Mutational analysis of a minibinder against a Streptomyces DUF3558 protein

A loop-borne tryptophan was the most distinctive residue of the site on the target, a DUF3558 domain-containing protein from Streptomyces. All structures, and all gains, losses and unchanged outcomes, were estimated by computation rather than measured.

Target sequence: MSDARGESRQSGSDTVLDAEALRKALPDLQSMPVGWKSGLTQLKAREVPREKRCSKNGDGPEGCWWHWSTGTVQYRAPGDSGAVNWDLLACPGREVASRAFKNRKKNGAIGAAEVSMRRAGDESVAYADPRAPYAGPRITMTVRVGTVIAVLTYQDSDKDPNSAQVLESLAQMQAKRLRQAELGQVPTAKAG

Starting 63-residue binder: MKLYRIDNMFFDDKDNLVVKARTDKGDHLRIYLDLDKGEITVKSKGKASEEVKKAAREFARGM

Co-folded model of the target and the binder:
Amino acid sequence: MSDARGESRQSGSDTVLDAEALRKALPDLQSMPVGWKSGLTQLKAREVPREKRCSKNGDGPEGCWWHWSTGTVQYRAPGDSGAVNWDLLACPGREVASRAFKNRKKNGAIGAAEVSMRRAGDESVAYADPRAPYAGPRITMTVRVGTVIAVLTYQDSDKDPNSAQVLESLAQMQAKRLRQAELGQVPTAKAG
Amino acid sequence: MKLYRIDNMFFDDKDNLVVKARTDKGDHLRIYLDLDKGEITVKSKGKASEEVKKAAREFARGM
């Protein structure tokens, strides 16, 4: 897979983001609202080894991976009012990403209540888990933008009565950044 | 048992992607994705069966 920015205009409708593109799509601290701070997980993205990747259709040898790159970061909300974790999973095609979204939607529904939020990206869903016995309450929003799955989790969500609204705003920002990356642009969207 | 909720994901000091997940029966799993070798291993806090661990590896590949 060559430069994902170059492929967005030339090779077809499915732009696949590599680890460098994911790193740029993840928000930096300047993209966060005022008062947010670095969390325990620093911004990082990695490639899956090429020989372990499933094809663009999700086929391949037993044990192949549906995503080709992944990235994470955590930021802490002002006033020690929780934290948000970002997980980006870059899939090799839109159909593989749609399957991954459906799997996460199915898994997210277990033991959790769906939260009404404005849709982000091409499809999205949010779940609140007020009874996470080992991790505290949380709200998780899963978003698909093209070939990428973004998962944002507001941890300790009961510490901020506006946590759902904050998560919604952050998910909109993340979806815009992923769309910019899909178009071969340097992501610039910020939360606000 | 094919349904897993992800609690957290992060890179550890060996540069593995670590996925903390729960099963619908309350098992707590750590799934280690070795991005250098492309291998997945699963550890549990409880007595999760080998069938549960095998399913967790399949889940992690398609997360």

In the starting model, that tryptophan, target W65, was surrounded by binder L33, L35, I40 and R61. The binder's first strand ran past target N107, I110, D129, R138 and D87, while binder D15 and D36 formed salt bridges with target R46. Each round mutated the current lead, initially the starting design. Below, residues belong to the binder unless marked as the target's.

1. L17→V/E39→I was computed to be strongly unfavorable. L17, on the second strand, had rested against target T70, and E39, on the fourth, had grazed target W65. The variant could not be placed reliably on the target, so its contacts were unknown. The shorter valine may have fallen short of the threonine, but neither mutation was tested alone.

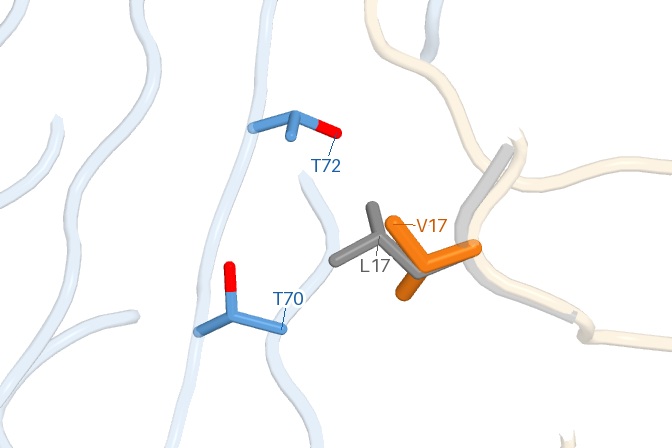
L17→V near target T70 and T72, with the old side chain in gray, the new one in orange and target residues in blue. Dashes in these pictures mark polar contacts in a single prediction; the description keeps to bonds found in a majority of the models.

2. D24→M/G62→F was computed to be neutral. In a loop, M24 turned a glancing contact with target I110 into packing, and F62 on the helix did likewise with target W66. Elsewhere, R22 lost its salt bridge to target D129 and M63 its backbone hydrogen bond to target R104. The gains and losses may have cancelled, and neither mutation was kept.

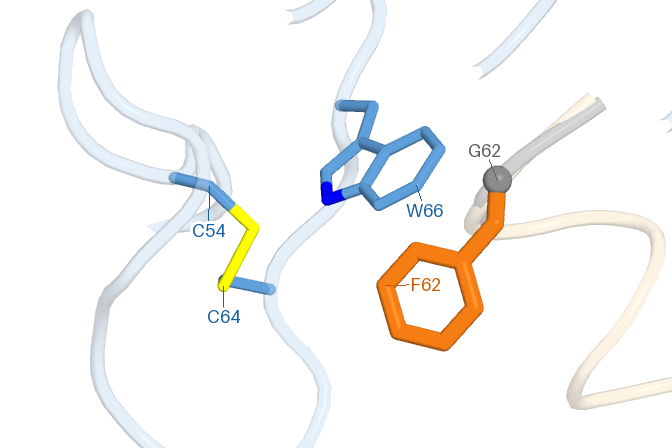
G62→F with target C54, C64 and W66.

3. For G38→D/M63→G, the computed effect was unfavorable. G38, on the fourth strand, had lightly touched target P49, K52 and W65, whereas aspartate brushed only the lysine. Glycine at the C-terminus lost the backbone hydrogen bond to target R104, perhaps because no side chain remained to steady the chain end. Either mutation could have been responsible.

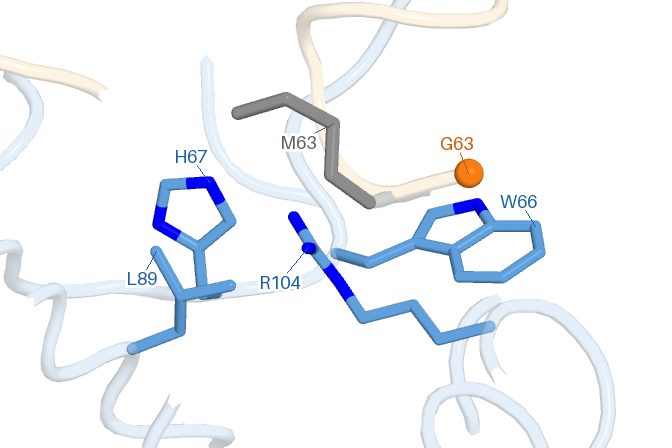
M63→G with target W66, H67, L89 and R104.

4. D7→A/G38→L gave a strongly unfavorable computed result. D7, on the first strand, had made a backbone hydrogen bond to target R138, and G38 had lain at the edge of target W65. No dependable binding arrangement emerged for the variant. Leucine may have been too bulky for the glycine site, although the alanine could also have contributed.

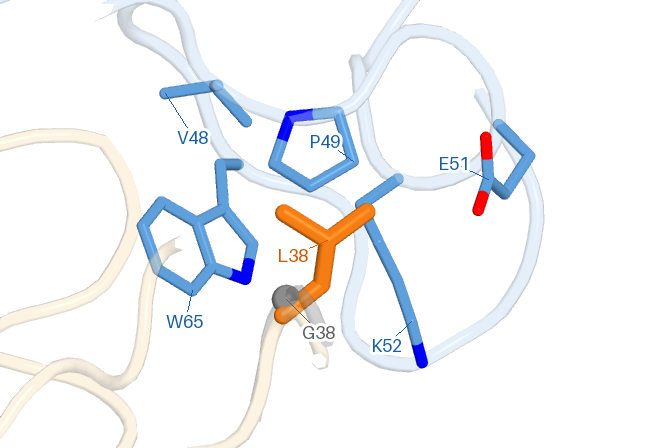
G38→L, with the variant laid onto the earlier design's pose, beside target V48, P49, E51, K52 and W65.

5. K2→R made no appreciable computed difference. The lysine, in the N-terminal loop, had no persistent contact with the target, and arginine only skimmed target N107. Exchanging one long, positive side chain for another at the periphery plausibly changed little, and the current lead stood.

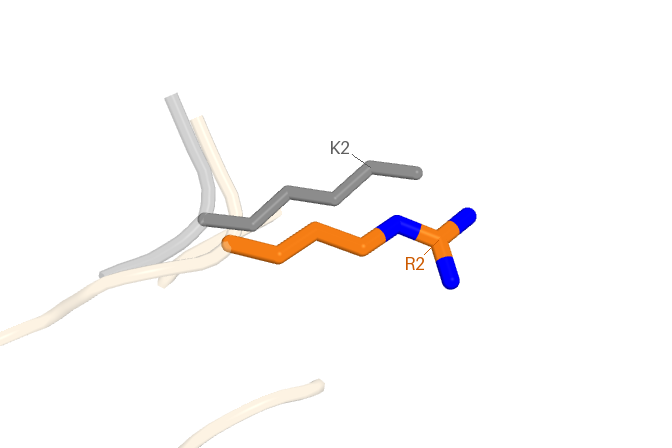
K2→R, with no target residue near enough to be drawn.

6. F11→G/F59→M was computed to be highly unfavorable. On the first strand, F11 had lain against target K44, R46, T70 and T72, while helical F59 had just reached target N107. Neither replacement held a contact. The binder shifted, and Y4 and R5 lost their hydrogen bonds to target N107 and I110. Removing the F11 ring was the likelier cause, since glycine offers no side chain for packing and tends to destabilize strands, but it was not tested separately.

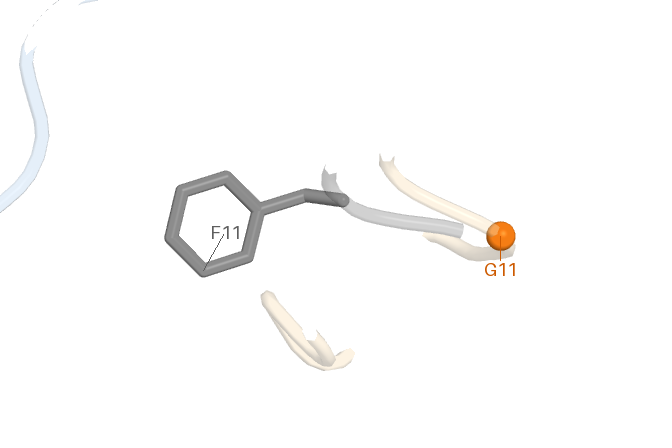
F11→G, with the old binder laid onto the new pose and no target residue near enough to be drawn.

7. The computed outcome of E39→P/R61→K was unfavorable. From the helix, R61 had packed against target G63, C64 and W65 and shared a main-chain hydrogen bond with target W66. Lysine, which lacks arginine's flat guanidinium group, kept only faint contacts and lost that bond. Proline gave up the light touch of E39 on target W65 and may also have distorted the fourth strand.

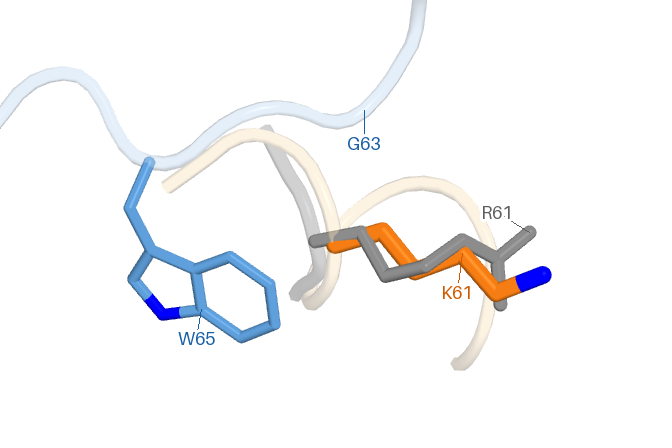
R61→K, with the old binder laid onto the new pose, beside target G63 and W65.

8. L33→V alone was computed to be unfavorable. This third-strand position contacted target W65 both before and after, so no lost partner explained the result. Valine is shorter than leucine and branches nearer the backbone, and it may have fitted the indole ring less closely.

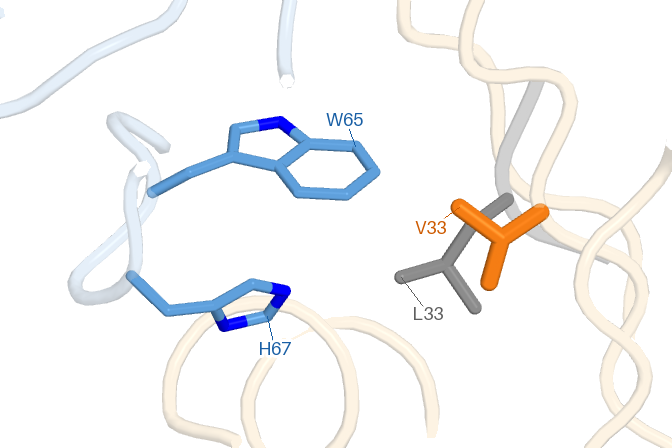
L33→V with target W65 and H67.

9. H28→Y had a neutral computed effect. On the third strand, histidine had leaned on target Y134, whereas tyrosine hydrogen-bonded to the backbone of target P133. One interaction apparently replaced another of similar value, and the mutation was not carried forward.

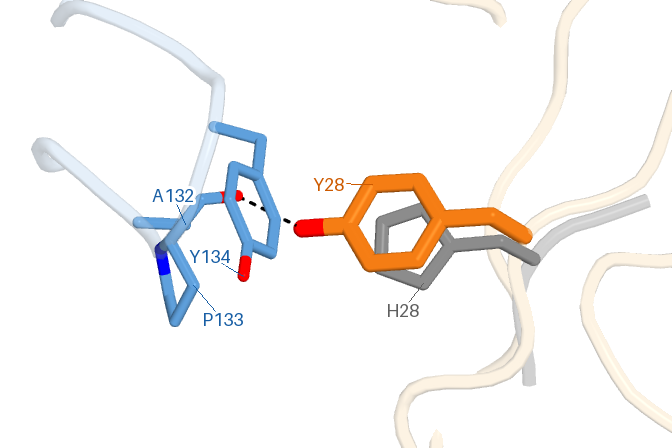
H28→Y with target A132, P133 and Y134.

10. A60→N was computed to be strongly unfavorable. The helical alanine had only grazed target H67, while asparagine packed against target W65 and made a main-chain hydrogen bond with target W66. However, L3 lost contact with target I110, D7 with target R138 and L35 with target V48. Accommodating a larger, polar residue may have disturbed the wider interface, though the contacts did not explain the size of the penalty.

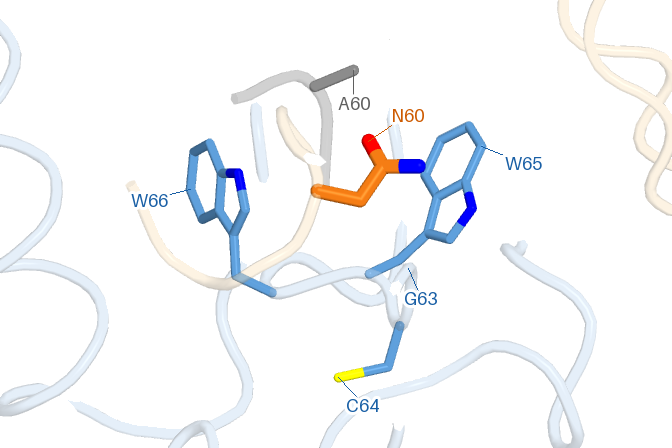
A60→N with target G63, C64, W65 and W66.

11. K2→I/D7→E was computed to be favorable, and the variant became the current lead. Position 2 still had no lasting target contact. E7 kept the backbone hydrogen bond to target R138, although its negative charge came close to that of target D129. Elsewhere, D24 settled against target I110 and M63 against target H67. The benefit may therefore have been indirect, and it could not be assigned to either mutation.

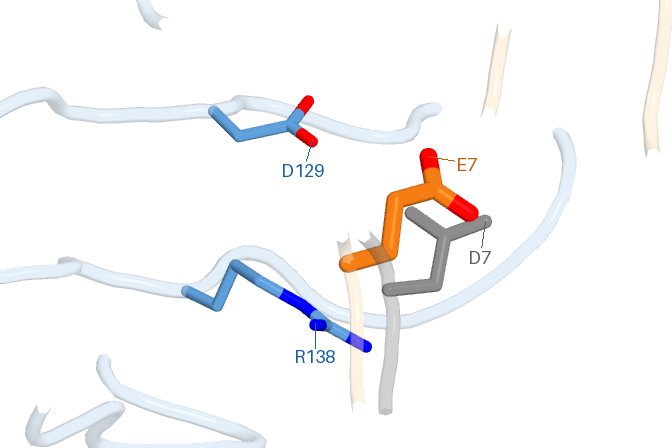
D7→E with target D129 and R138.

12. Adding L33→I/F59→G produced an unfavorable computed result. I33 still met target W65, but G59 lost the marginal contact with target N107, and D15 lost its packing and backbone hydrogen bond with target R46. A new salt bridge from E7 to target R138 did not compensate. Isoleucine branches near the backbone like valine, and glycine tends to weaken helices, so both were plausible causes.

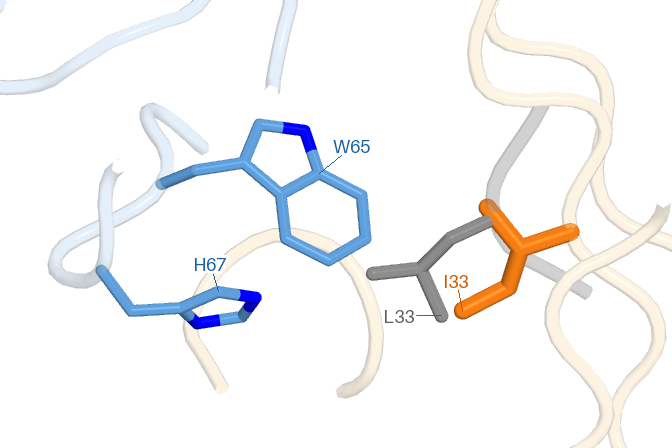
L33→I with target W65 and H67.

13. M9→Q/A60→V was computed to be unfavorable. In the current lead, first-strand M9 had spanned target D87 and L89, but the more polar glutamine retained only the aspartate. V60, like alanine, hardly reached target H67, while L35 lost target V48 and M63 lost target H67. Reduced nonpolar packing or valine's poorer fit to a helix could have accounted for the result.

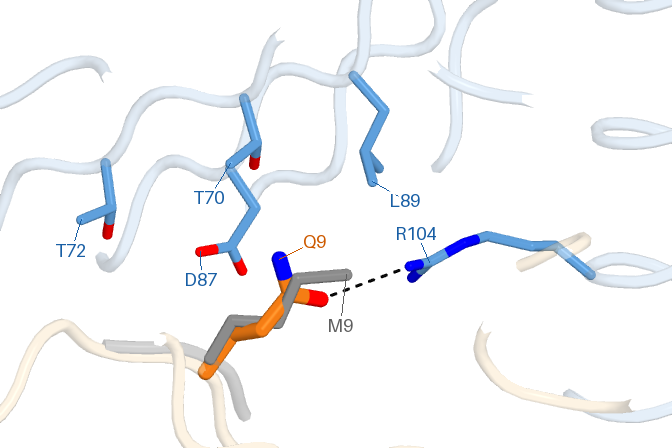
M9→Q with target T70, T72, D87, L89 and R104.

14. With G38→N, the computed effect was unfavorable. Glycine in the current lead had made a backbone hydrogen bond to target K52. Asparagine instead lay against that lysine and hydrogen-bonded to target W65, but the D15 backbone bond to target R46 disappeared, as did packing of L35 on target V48 and M63 on target L89. A side chain here may have hindered close seating, consistent with the aspartate and leucine variants.

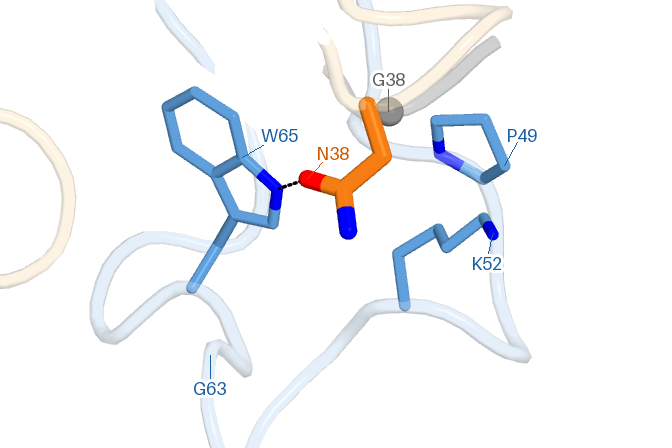
G38→N with target P49, K52, G63 and W65.

15. Y4→N, at the start of the first strand, was computed to be unfavorable. Asparagine stayed in contact with target N107 but lost the backbone hydrogen bond to it. The contacts that D24 and M63 had gained in round 11 also vanished. Tyrosine suits strands better than asparagine does and may have held the main chain in position for that bond.

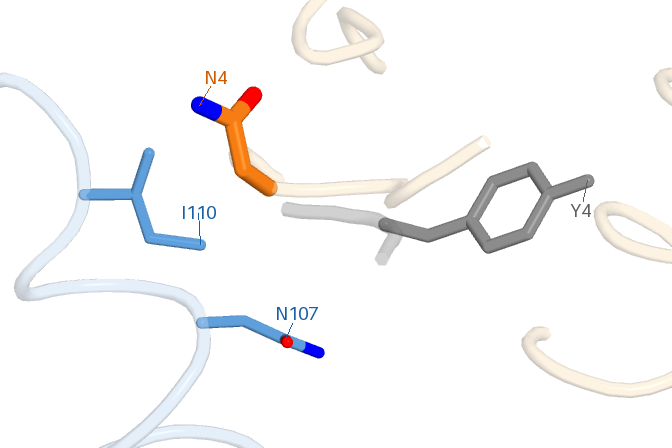
Y4→N with target N107 and I110.

16. The computed result for L33→M was neutral, and leucine was retained. Methionine contacted target W65 as leucine had, with no changes elsewhere. Together with the valine and isoleucine variants, this suggested that the position suited a nonpolar side chain with enough reach and no branch next to the backbone.

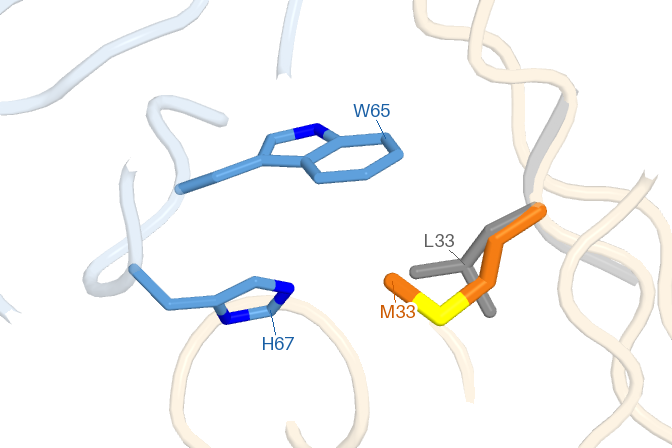
L33→M with target W65 and H67.

17. I6→V was computed to be favorable and was carried forward. On the first strand, isoleucine had made only slight contact with target R104, whereas valine packed against it, and F11 gained a contact with target A45. Trimming one carbon while keeping a strand-favoring branched side chain may have let the strand sit more snugly.

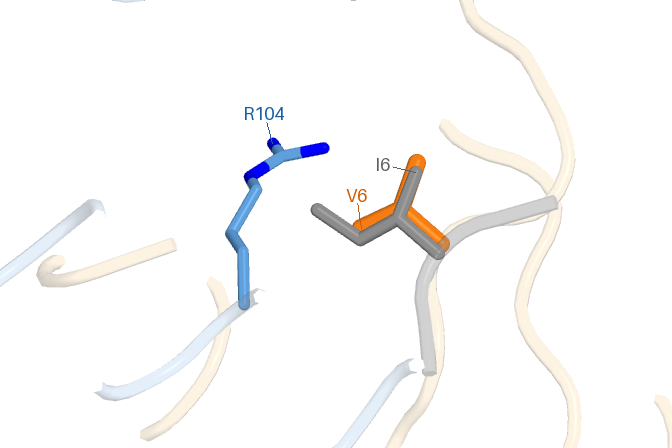
I6→V with target R104.

The best design overall came from round 17 and carried K2→I/I6→V/D7→E. It was computed to be far more favorable than the start, and its interface was predicted with confidence.

Final sequence: MILYRVENMFFDDKDNLVVKARTDKGDHLRIYLDLDKGEITVKSKGKASEEVKKAAREFARGM

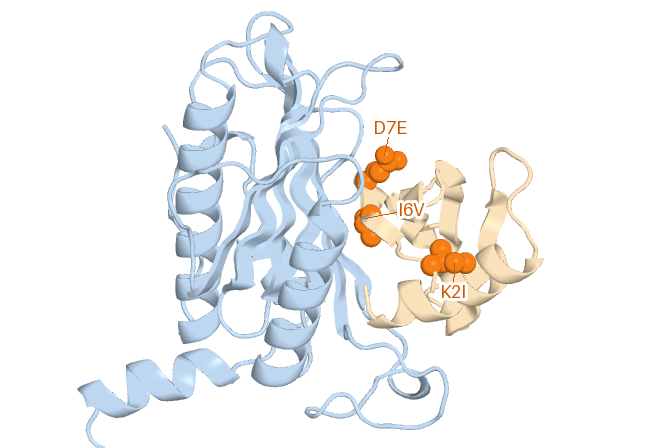
The final complex, with the target in pale blue, the binder in pale orange and side chains that differ from the start as orange spheres.

The predictions favored a largely nonpolar enclosure for target W65, formed by L33, L35 and I40 and completed by R61, whose main chain bonded to target W66. Position 33 accepted leucine or methionine. Nearby, the acidic D15 and D36 paired with target K44 and R46, respectively, the aromatic F11 lay across target K44, A45 and R46, and L17 covered target T70. Support for F11, L17 and R61 came from contacts and paired mutations, while D15, L35, D36 and I40 were never varied.

Along the first strand, the predictions favored tyrosine at position 4, with its backbone bonded to target N107, and a compact valine at position 6 against target R104. The best design also used R5 to pair with target D129, a flexible nonpolar M9 against target T72, D87 and L89, and the terminal M63 against target H67 and L89. Glutamate at position 7, bonded through the backbone to target R138, was favored jointly with isoleucine at position 2.

The predictions argued against shortening L33 to valine, replacing Y4 with asparagine, or enlarging G38 or A60, and, less directly, against glycine at positions 11, 59 and 63. Asparagine at position 38 or 60 added a local hydrogen bond yet lowered predicted binding, so the models favored keeping these positions small and preserving contacts across the whole site.